# Designing a minibinder against an Actinomycetota acyltransferase

The target was an acyltransferase from Actinomycetota: MLQAAHMPSWLRVILLNKSGYDIDSTALIRSGIRFYVSDLQMETGSFLGNNCALYSSVRFPCKVIIGQNSKIAPEVVFCGSTHEIGTPNCRAGKVFNKDIVIGDGCWVGTRSILLPGVTIGSGSIIAAGAVVASNIPENELWGGVPAKKIRSL

The starting minibinder was: SPMTPMQVVFKQPYDQAEKIMKLSEKELEELFEDPEFQELFDKQDKYIEKGGTKEALKEVIDVVKKLLKESKSKFKEYFKGVMEQFLKDIKKAM

The two are predicted to dock like this:
């Protein structure tokens, strides 16, 4: 189906804001974004690439914040929701959510996975395919599974 | 007092969106496959992506004028008023 792929970004932004999101009019959102009960805030000049997914629970939505001029490459996954480690008879215990915050001027590479509660400091780069399980300081390049510092920028 | 070019560009998308939301799902599919209106939508996205430059604004204006003058699309009459108002507003803003 080509309909969703042909919807312009400006229309997608307007429709999302009418649904209660908080997206700056200069932000760009590509097609195929999957919203699973998440809250989204996008600042001036930010970019959300094709087929990204935002996961949350229906009871406790998490917020994803994308700072000014940050570029989120295609197929990035924002995991805002997880479980406490339960007993051996049900390891997926109590659900909880934590916000994901991306600072200003960041570049998040294709198919990265951002785990609940991570903050990516302004000016940092996440290499493609990384799994970000911890907070990332400002102006650093991180990559891998789990993501680790590669160098300062 | 007249709006700035940026204010006009942001107002037009909202007016267009209101009319788009009234279309049926079948009509939406036809609109998003209409090459003349795809060109308009792409230029509007490009204007935002370029940060509101005069060159990108001119491209939006040129496509709107082309649509009003020459389009054979079934959607021309549906969007005519919004497009005419855009041209009036942008002329005052410039």
């Amino acid at each position: 189906m080509l309909q969703a792929a042909h919807m312009p970004s400006w229309l997608r932004v307007i429709l999302l804001n009418k649904s209660g999101y908080d997206i700056d009019s200069t932000a760009l959102i590509r097609s195929g974004i999957r919203f699973y009960v998440s809250d989204l805030q996008m600042e001036t000049g930010s970019f959300l690439g094709n087929n990204c997914a935002l996961y949350s629970s229906v009871r406790f939505p998490c917020k994803v914040i994308i700072g000014q001029n940050s570029k989120i490459a295609p197929e990035v996954v924002f995991c805002g929701s997880t479980h406490e480690i339960g007993t051996p008879n049900c390891r997926a215990g109590k659900v909880f959510n934590k916000d994901i915050v991306i600072g200003d001027g960041c570049w998040v590479g294709t198919r990265s996975i951002l785990l609940p509660g991570v903050t990516i400091g302004s000016g940092s780069i996440i290499a493609a395919g990384a799994v970000v399980a911890s907070n990332i300081p400002e102006n650093e390049l991180w990559g891998g599974v789990p993501a680790k510092k590669i160098r300062s920028l | 007092s007249p709006m700035t070019p940026m204010q006009v560009v942001f107002k037009q998308p909202y007016d267009q969106a209101e009319k788009i939301m009234k279309l049926s799902e079948k009509e939406l599919e036809e609109l998003f496959e209409d090459p003349e209106f795809q060109e308009l939508f792409d230029k509007q996205d490009k204007y935002i992506e370029k940060g509101g430059t005069k060159e990108a604004l001119k491209e939006v204006i040129d496509v709107v004028k082309k649509l009003l003058k020459e389009s054979k699309s079934k959607f021309k009459e549906y969007f005519k008023g919004v497009m005419e108002q855009f041209l009036k507003d942008i002329k005052k803003a410039m």

All structures and outcomes below are computer predictions, and none has been checked in the lab.

1. Q16->V + F41->Y + I48->M ranked far worse than the starting sequence. Binder Q16, on helix 1, and F41, on helix 3, had both rested against target W10, with F41 also touching P8, while I48 had met target T26 and L28. The variant could not be placed reliably on the target, so the damage could not be traced to any one mutation.

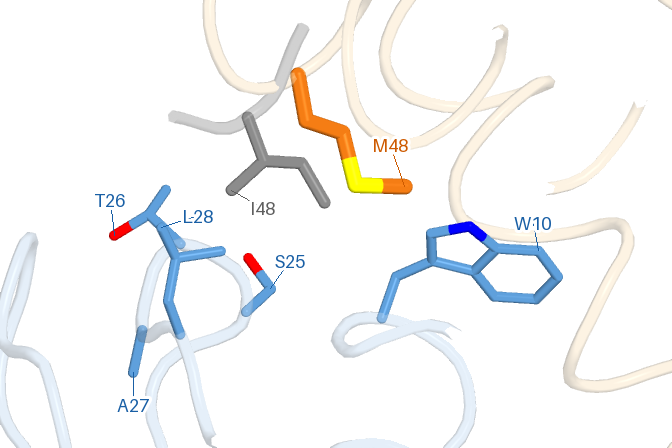
I48->M beside target W10 and S25 through L28, with the old side chain in gray, the new one in orange and target residues in blue. Here and below, any dashes link polar atoms that lie close in one sampled model; the description keeps to bonds found in a majority of the models.

2. Y14->A + M21->L + F41->Y gave a poorer predicted binder. On helix 1, Y14 had covered target I14, and M21 had reached target L15 and K18. Alanine removes a whole ring and leucine branches where methionine is slender, so packing may have suffered, though the new binding mode was uncertain.

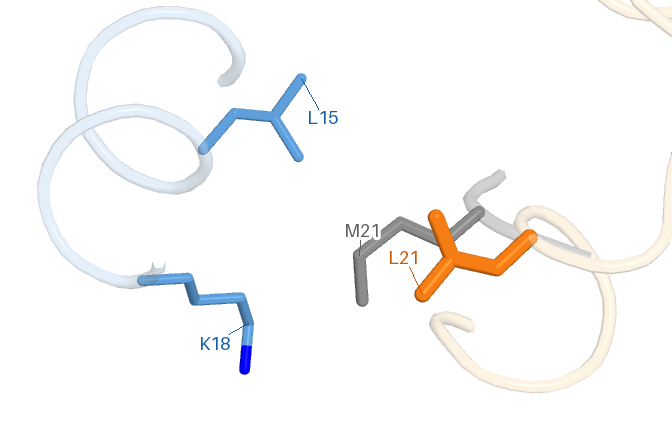
M21->L near target L15 and K18, with the variant overlaid on the earlier design's pose.

3. L28->V + D45->V was predicted to destabilize the complex severely. Binder L28, on helix 2, had no consistent target contact, but D45, on helix 3, had touched target P8 and S9 and hydrogen-bonded to the backbone of S9 and W10. No dependable pose emerged, but valine's side chain cannot form such bonds, making it the likelier culprit at position 45.

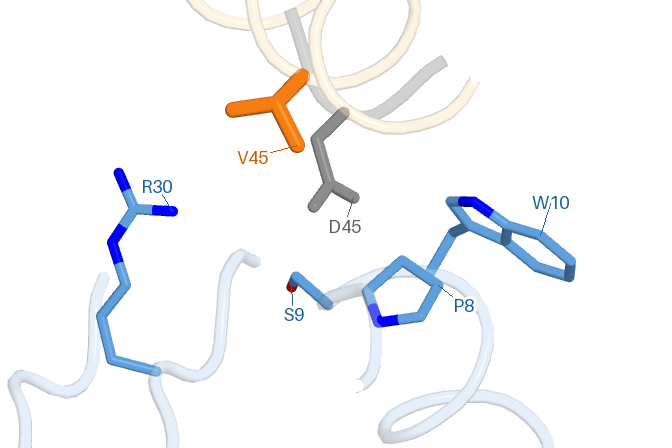
D45->V near target P8, S9, W10 and R30, superimposed on the earlier design's pose.

4. Q16->L + E33->S + K92->A ranked better and became the parent sequence. L16 lay against target W10 as glutamine had, plausibly offering the indole ring a more hydrophobic partner, and binder Q38 gained a hydrogen bond to the backbone of target H6. Positions 33 and 92 made no lasting target contact before or after, although they may have contributed indirectly.

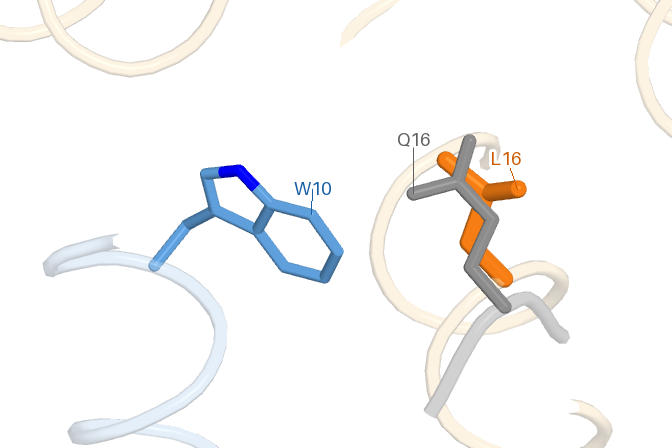
Q16->L next to target W10.

5. With L28->I + F41->L + E49->Y, the ranking fell far below the parent sequence, and the docking became uncertain. In the parent, binder L28 only grazed target M1, while E49, on helix 3, touched target L28 and formed a salt bridge with R30. Tyrosine lacks the charge for that bridge, and leucine at 41 withdraws an aromatic ring from target P8 and W10. Either loss could have mattered.

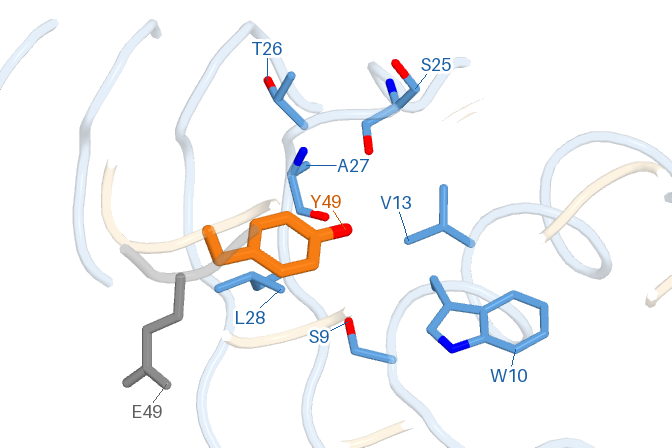
E49->Y with target S9, W10, V13 and S25 through L28, overlaid on the earlier design's pose.

6. P13->F + Q44->L was predicted to stabilize the complex greatly, and both mutations entered the parent sequence. Both positions continued to touch target W10. Phenylalanine on helix 1 offers the indole a much broader surface than proline, a plausible source of the gain. L44, on helix 3, gave up glutamine's hydrogen bond to W10, while the backbone of binder F41 picked one up.

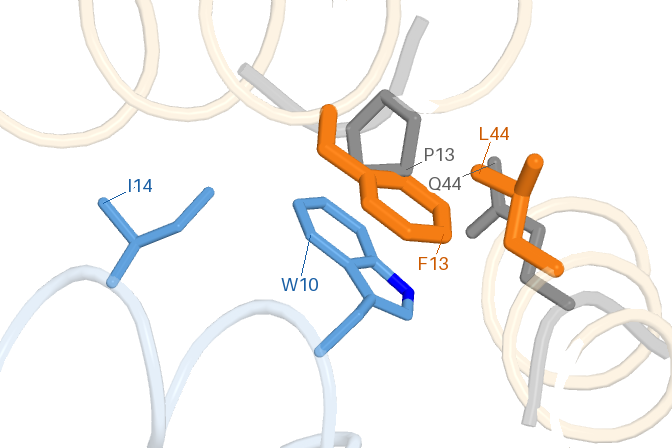
P13->F and Q44->L with target W10 and I14.

7. F13->Y + F41->L made a much poorer predicted binder. Y13 still met target W10, and L41 kept both the packing against P8 and W10 and the backbone hydrogen bond. The contacts therefore did not explain the drop, though an added hydroxyl or a lost ring could have worsened the fit.

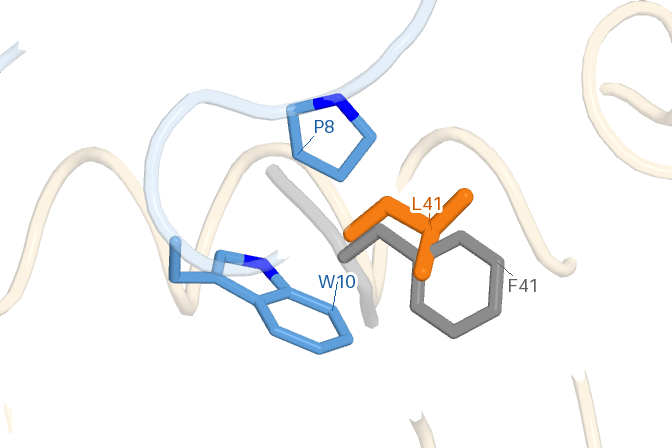
F41->L beside target P8 and W10.

8. L16->R + D45->N ranked far worse, leaving no trustworthy pose. Arginine put a charge where leucine had lain against target W10. Asparagine is close to aspartate in shape but neutral, and may be a weaker acceptor for the backbone NH groups of target S9 and W10.

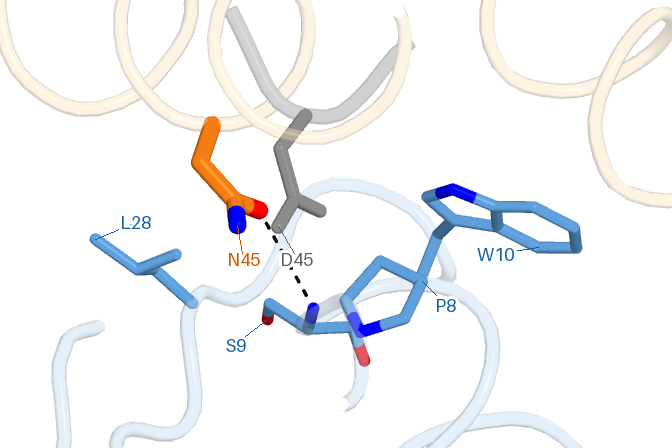
D45->N with target P8, S9, W10 and L28.

9. F10->Y + E49->D was strongly destabilizing in the prediction. Binder F10, on helix 1, had leaned on target S25 and T26. Tyrosine stayed on S25 and hydrogen-bonded to its backbone, but lost T26. D49 still touched target L28 but no longer paired with R30, presumably because aspartate is one carbon shorter.

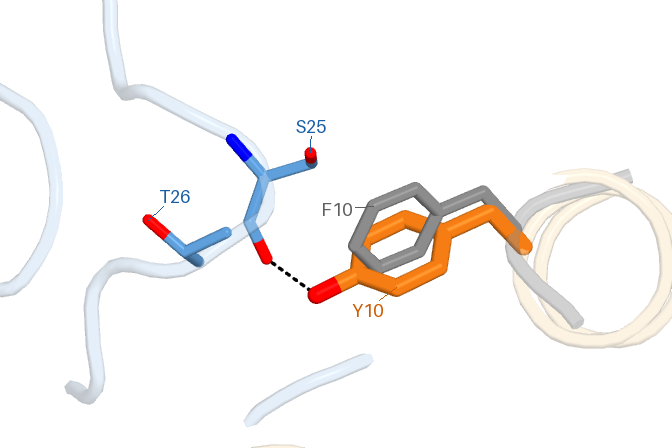
F10->Y beside target S25 and T26.

10. F13->Y + E49->D also ranked far below the parent sequence. Y13 remained against target W10, and D49 again kept target L28 while dropping the salt bridge to R30. The repeated loss suggested that side-chain length mattered at 49, but each mutation here had already appeared in a poor variant, so neither could be singled out.

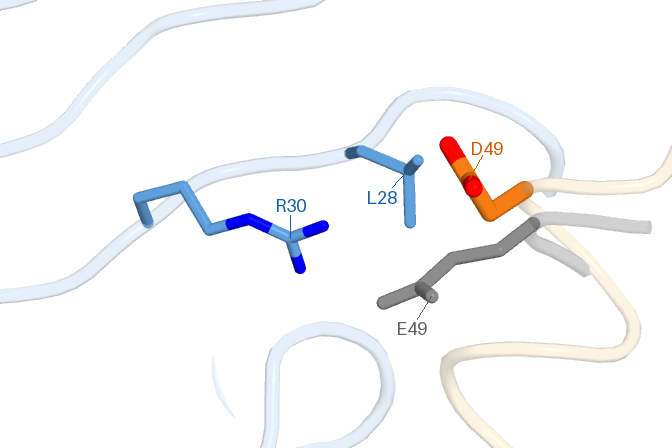
E49->D with target L28 and R30.

11. F13->W + A17->T + M21->V produced a far poorer predicted binder with no settled position on the target. These helix 1 residues had faced target W10, I14, and L15 with K18, respectively. Tryptophan and threonine may have crowded their sites, and valine has less reach than methionine. Threonine and valine are also beta-branched, which tends to disfavor helices.

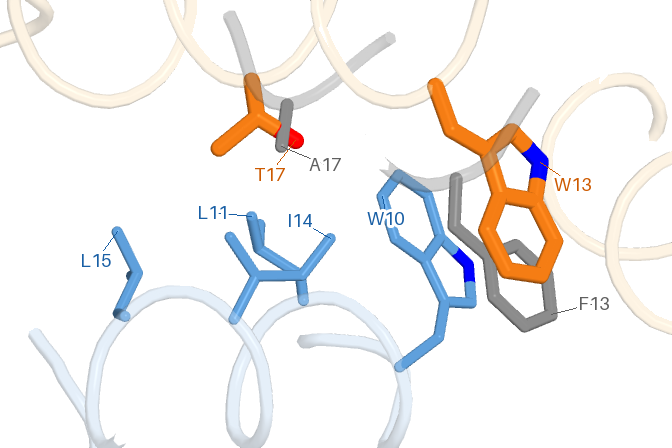
A17->T and F13->W with target W10, L11, I14 and L15.

12. For F10->M + F41->D, the prediction was a greatly destabilized complex of uncertain geometry. The variant removed the rings that had covered target S25 and T26 on one side and P8 and W10 on the other. Aspartate at 41 also introduced a charge at a nonpolar patch, which was probably costly.

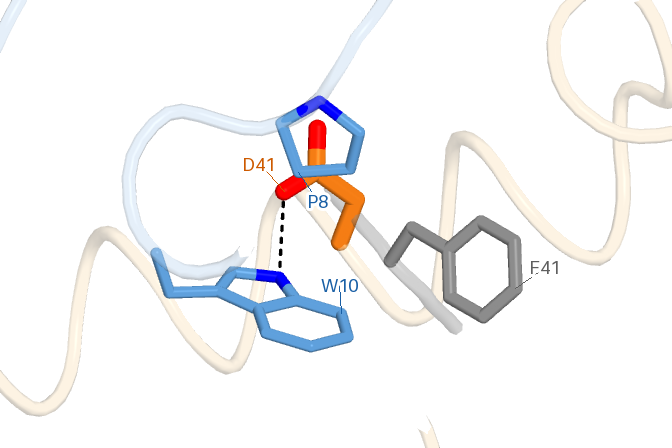
F41->D near target P8 and W10.

13. L16->G + S33->I + E49->A ranked far worse and could not be docked with confidence. Glycine left no side chain for target W10 and may have loosened helix 1, while alanine could not pair with target R30. Binder S33 had not steadily engaged the target, so the effect of isoleucine there was unclear.

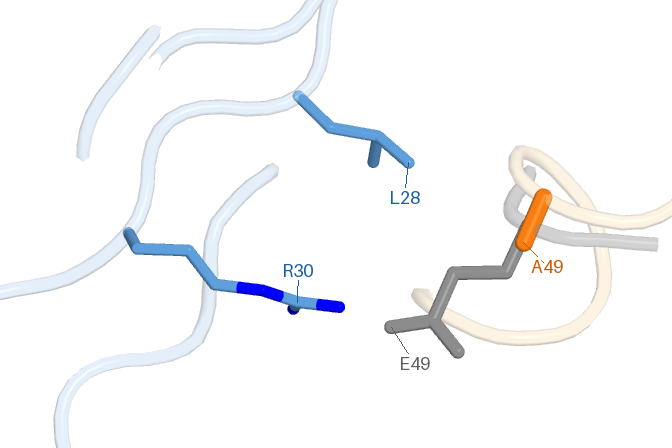
E49->A with target L28 and R30.

14. F13->Y + L44->V was a much poorer predicted binder. Y13 kept target W10 and added packing against I14 and a hydrogen bond to the backbone of S25, while V44 still touched W10. Extra contacts thus did not ensure a better ranking, and they left the decline unexplained. Valine's weak preference for helices was one possibility.

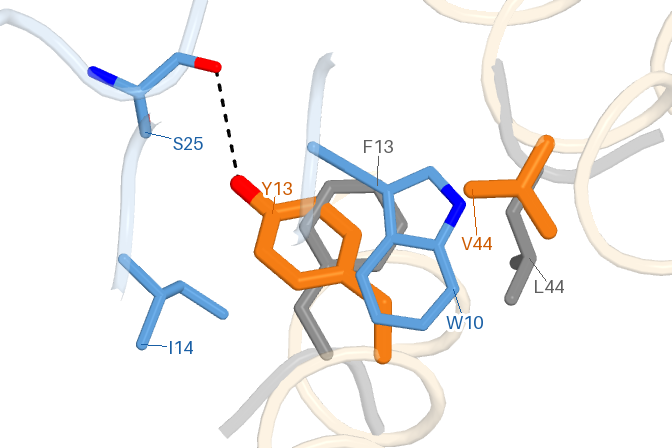
F13->Y and L44->V with target W10, I14 and S25.

15. I20->L + F41->V was predicted to destabilize the complex sharply, and its pose was unreliable. Binder I20, on helix 1, had nestled against target L11, and leucine kept its size but moved the branch point. Valine at 41 was the larger change, probably leaving too little side chain to span target P8 and W10.

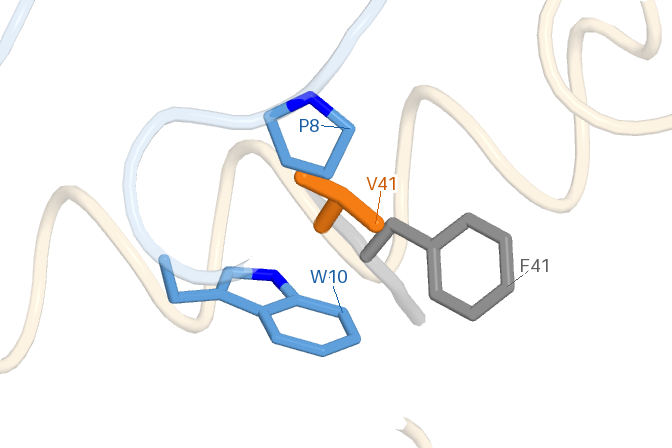
F41->V beside target P8 and W10.

16. F13->L + M21->Y ranked about level with the parent sequence, which was retained. L13 still touched target W10, and Y21 took over methionine's contacts with L15 and K18. Position 13 apparently did not strictly need an aromatic ring, although a gain at one site could have masked a loss at the other.

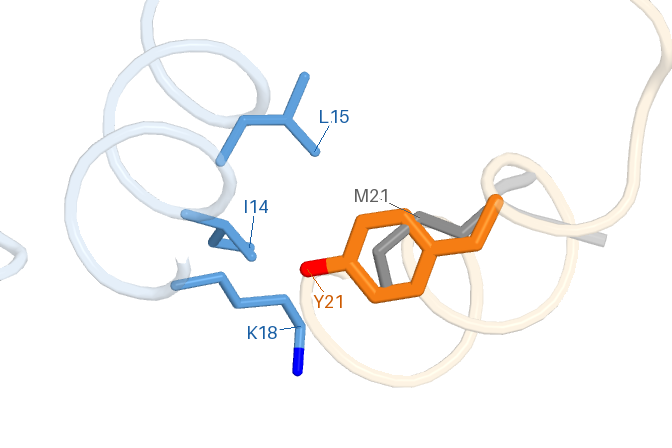
M21->Y with target I14, L15 and K18.

17. L44->Q + K74->P gave a better predicted binder and became the parent sequence. The restored glutamine both packed against target W10 and hydrogen-bonded to it, while the bond from the backbone of binder F41 disappeared. Position 74, in a binder loop, had no regular target contact in either form, but proline may have stiffened that loop. The result hinted that P13->F had driven the gain in variant 6, though neither pair was separated.

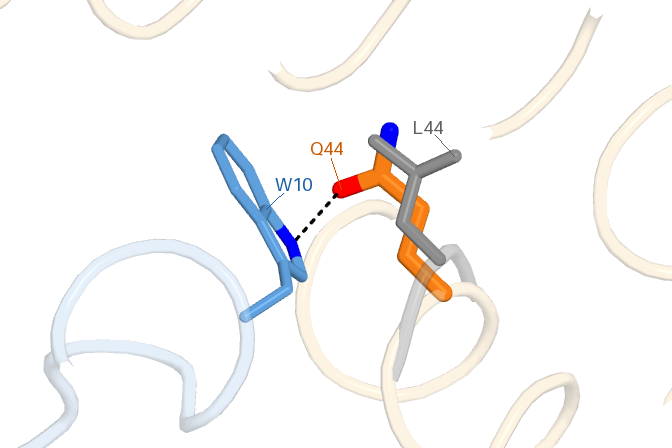
L44->Q next to target W10.

Variant 17 was the best design overall, ranking far better than the start with a confidently predicted interface. It carried P13->F + Q16->L + E33->S + K74->P + K92->A, with glutamine back at 44.

The final sequence was: SPMTPMQVVFKQFYDLAEKIMKLSEKELEELFSDPEFQELFDKQDKYIEKGGTKEALKEVIDVVKKLLKESKSPFKEYFKGVMEQFLKDIKAAM

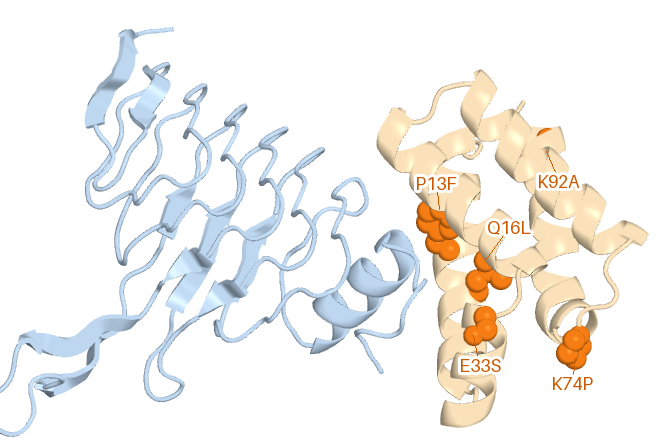
The whole final complex, with the target in pale blue, the binder in pale orange and side chains that differ from the start as orange spheres.

For this target, the predictions favored a binder that surrounded W10. Binder F13, L16, F41 and I48 supplied hydrophobic surface, and Q44 added a hydrogen bond. Beside them, binder F32 covered target A4, H6, M7, P8 and L11. Along helix 1, F10 met target S25 and T26, while Y14, a small A17, I20 and a long side chain at 21 lined target L11, I14, L15 and K18. The favored polar partners were Q38 for the backbone of target H6, D45 for the backbone of S9 and W10, and a full-length glutamate at 49 for R30.

The predictions went against every variant that replaced binder F41, D45 or E49, put tyrosine or tryptophan at 13, or put valine, arginine or glycine at 16. Because mutations always came in combination, these patterns were warnings rather than verdicts on single residues. Overall, the modelling favored a snug, mostly hydrophobic surround for target W10, with both acidic anchors kept in place.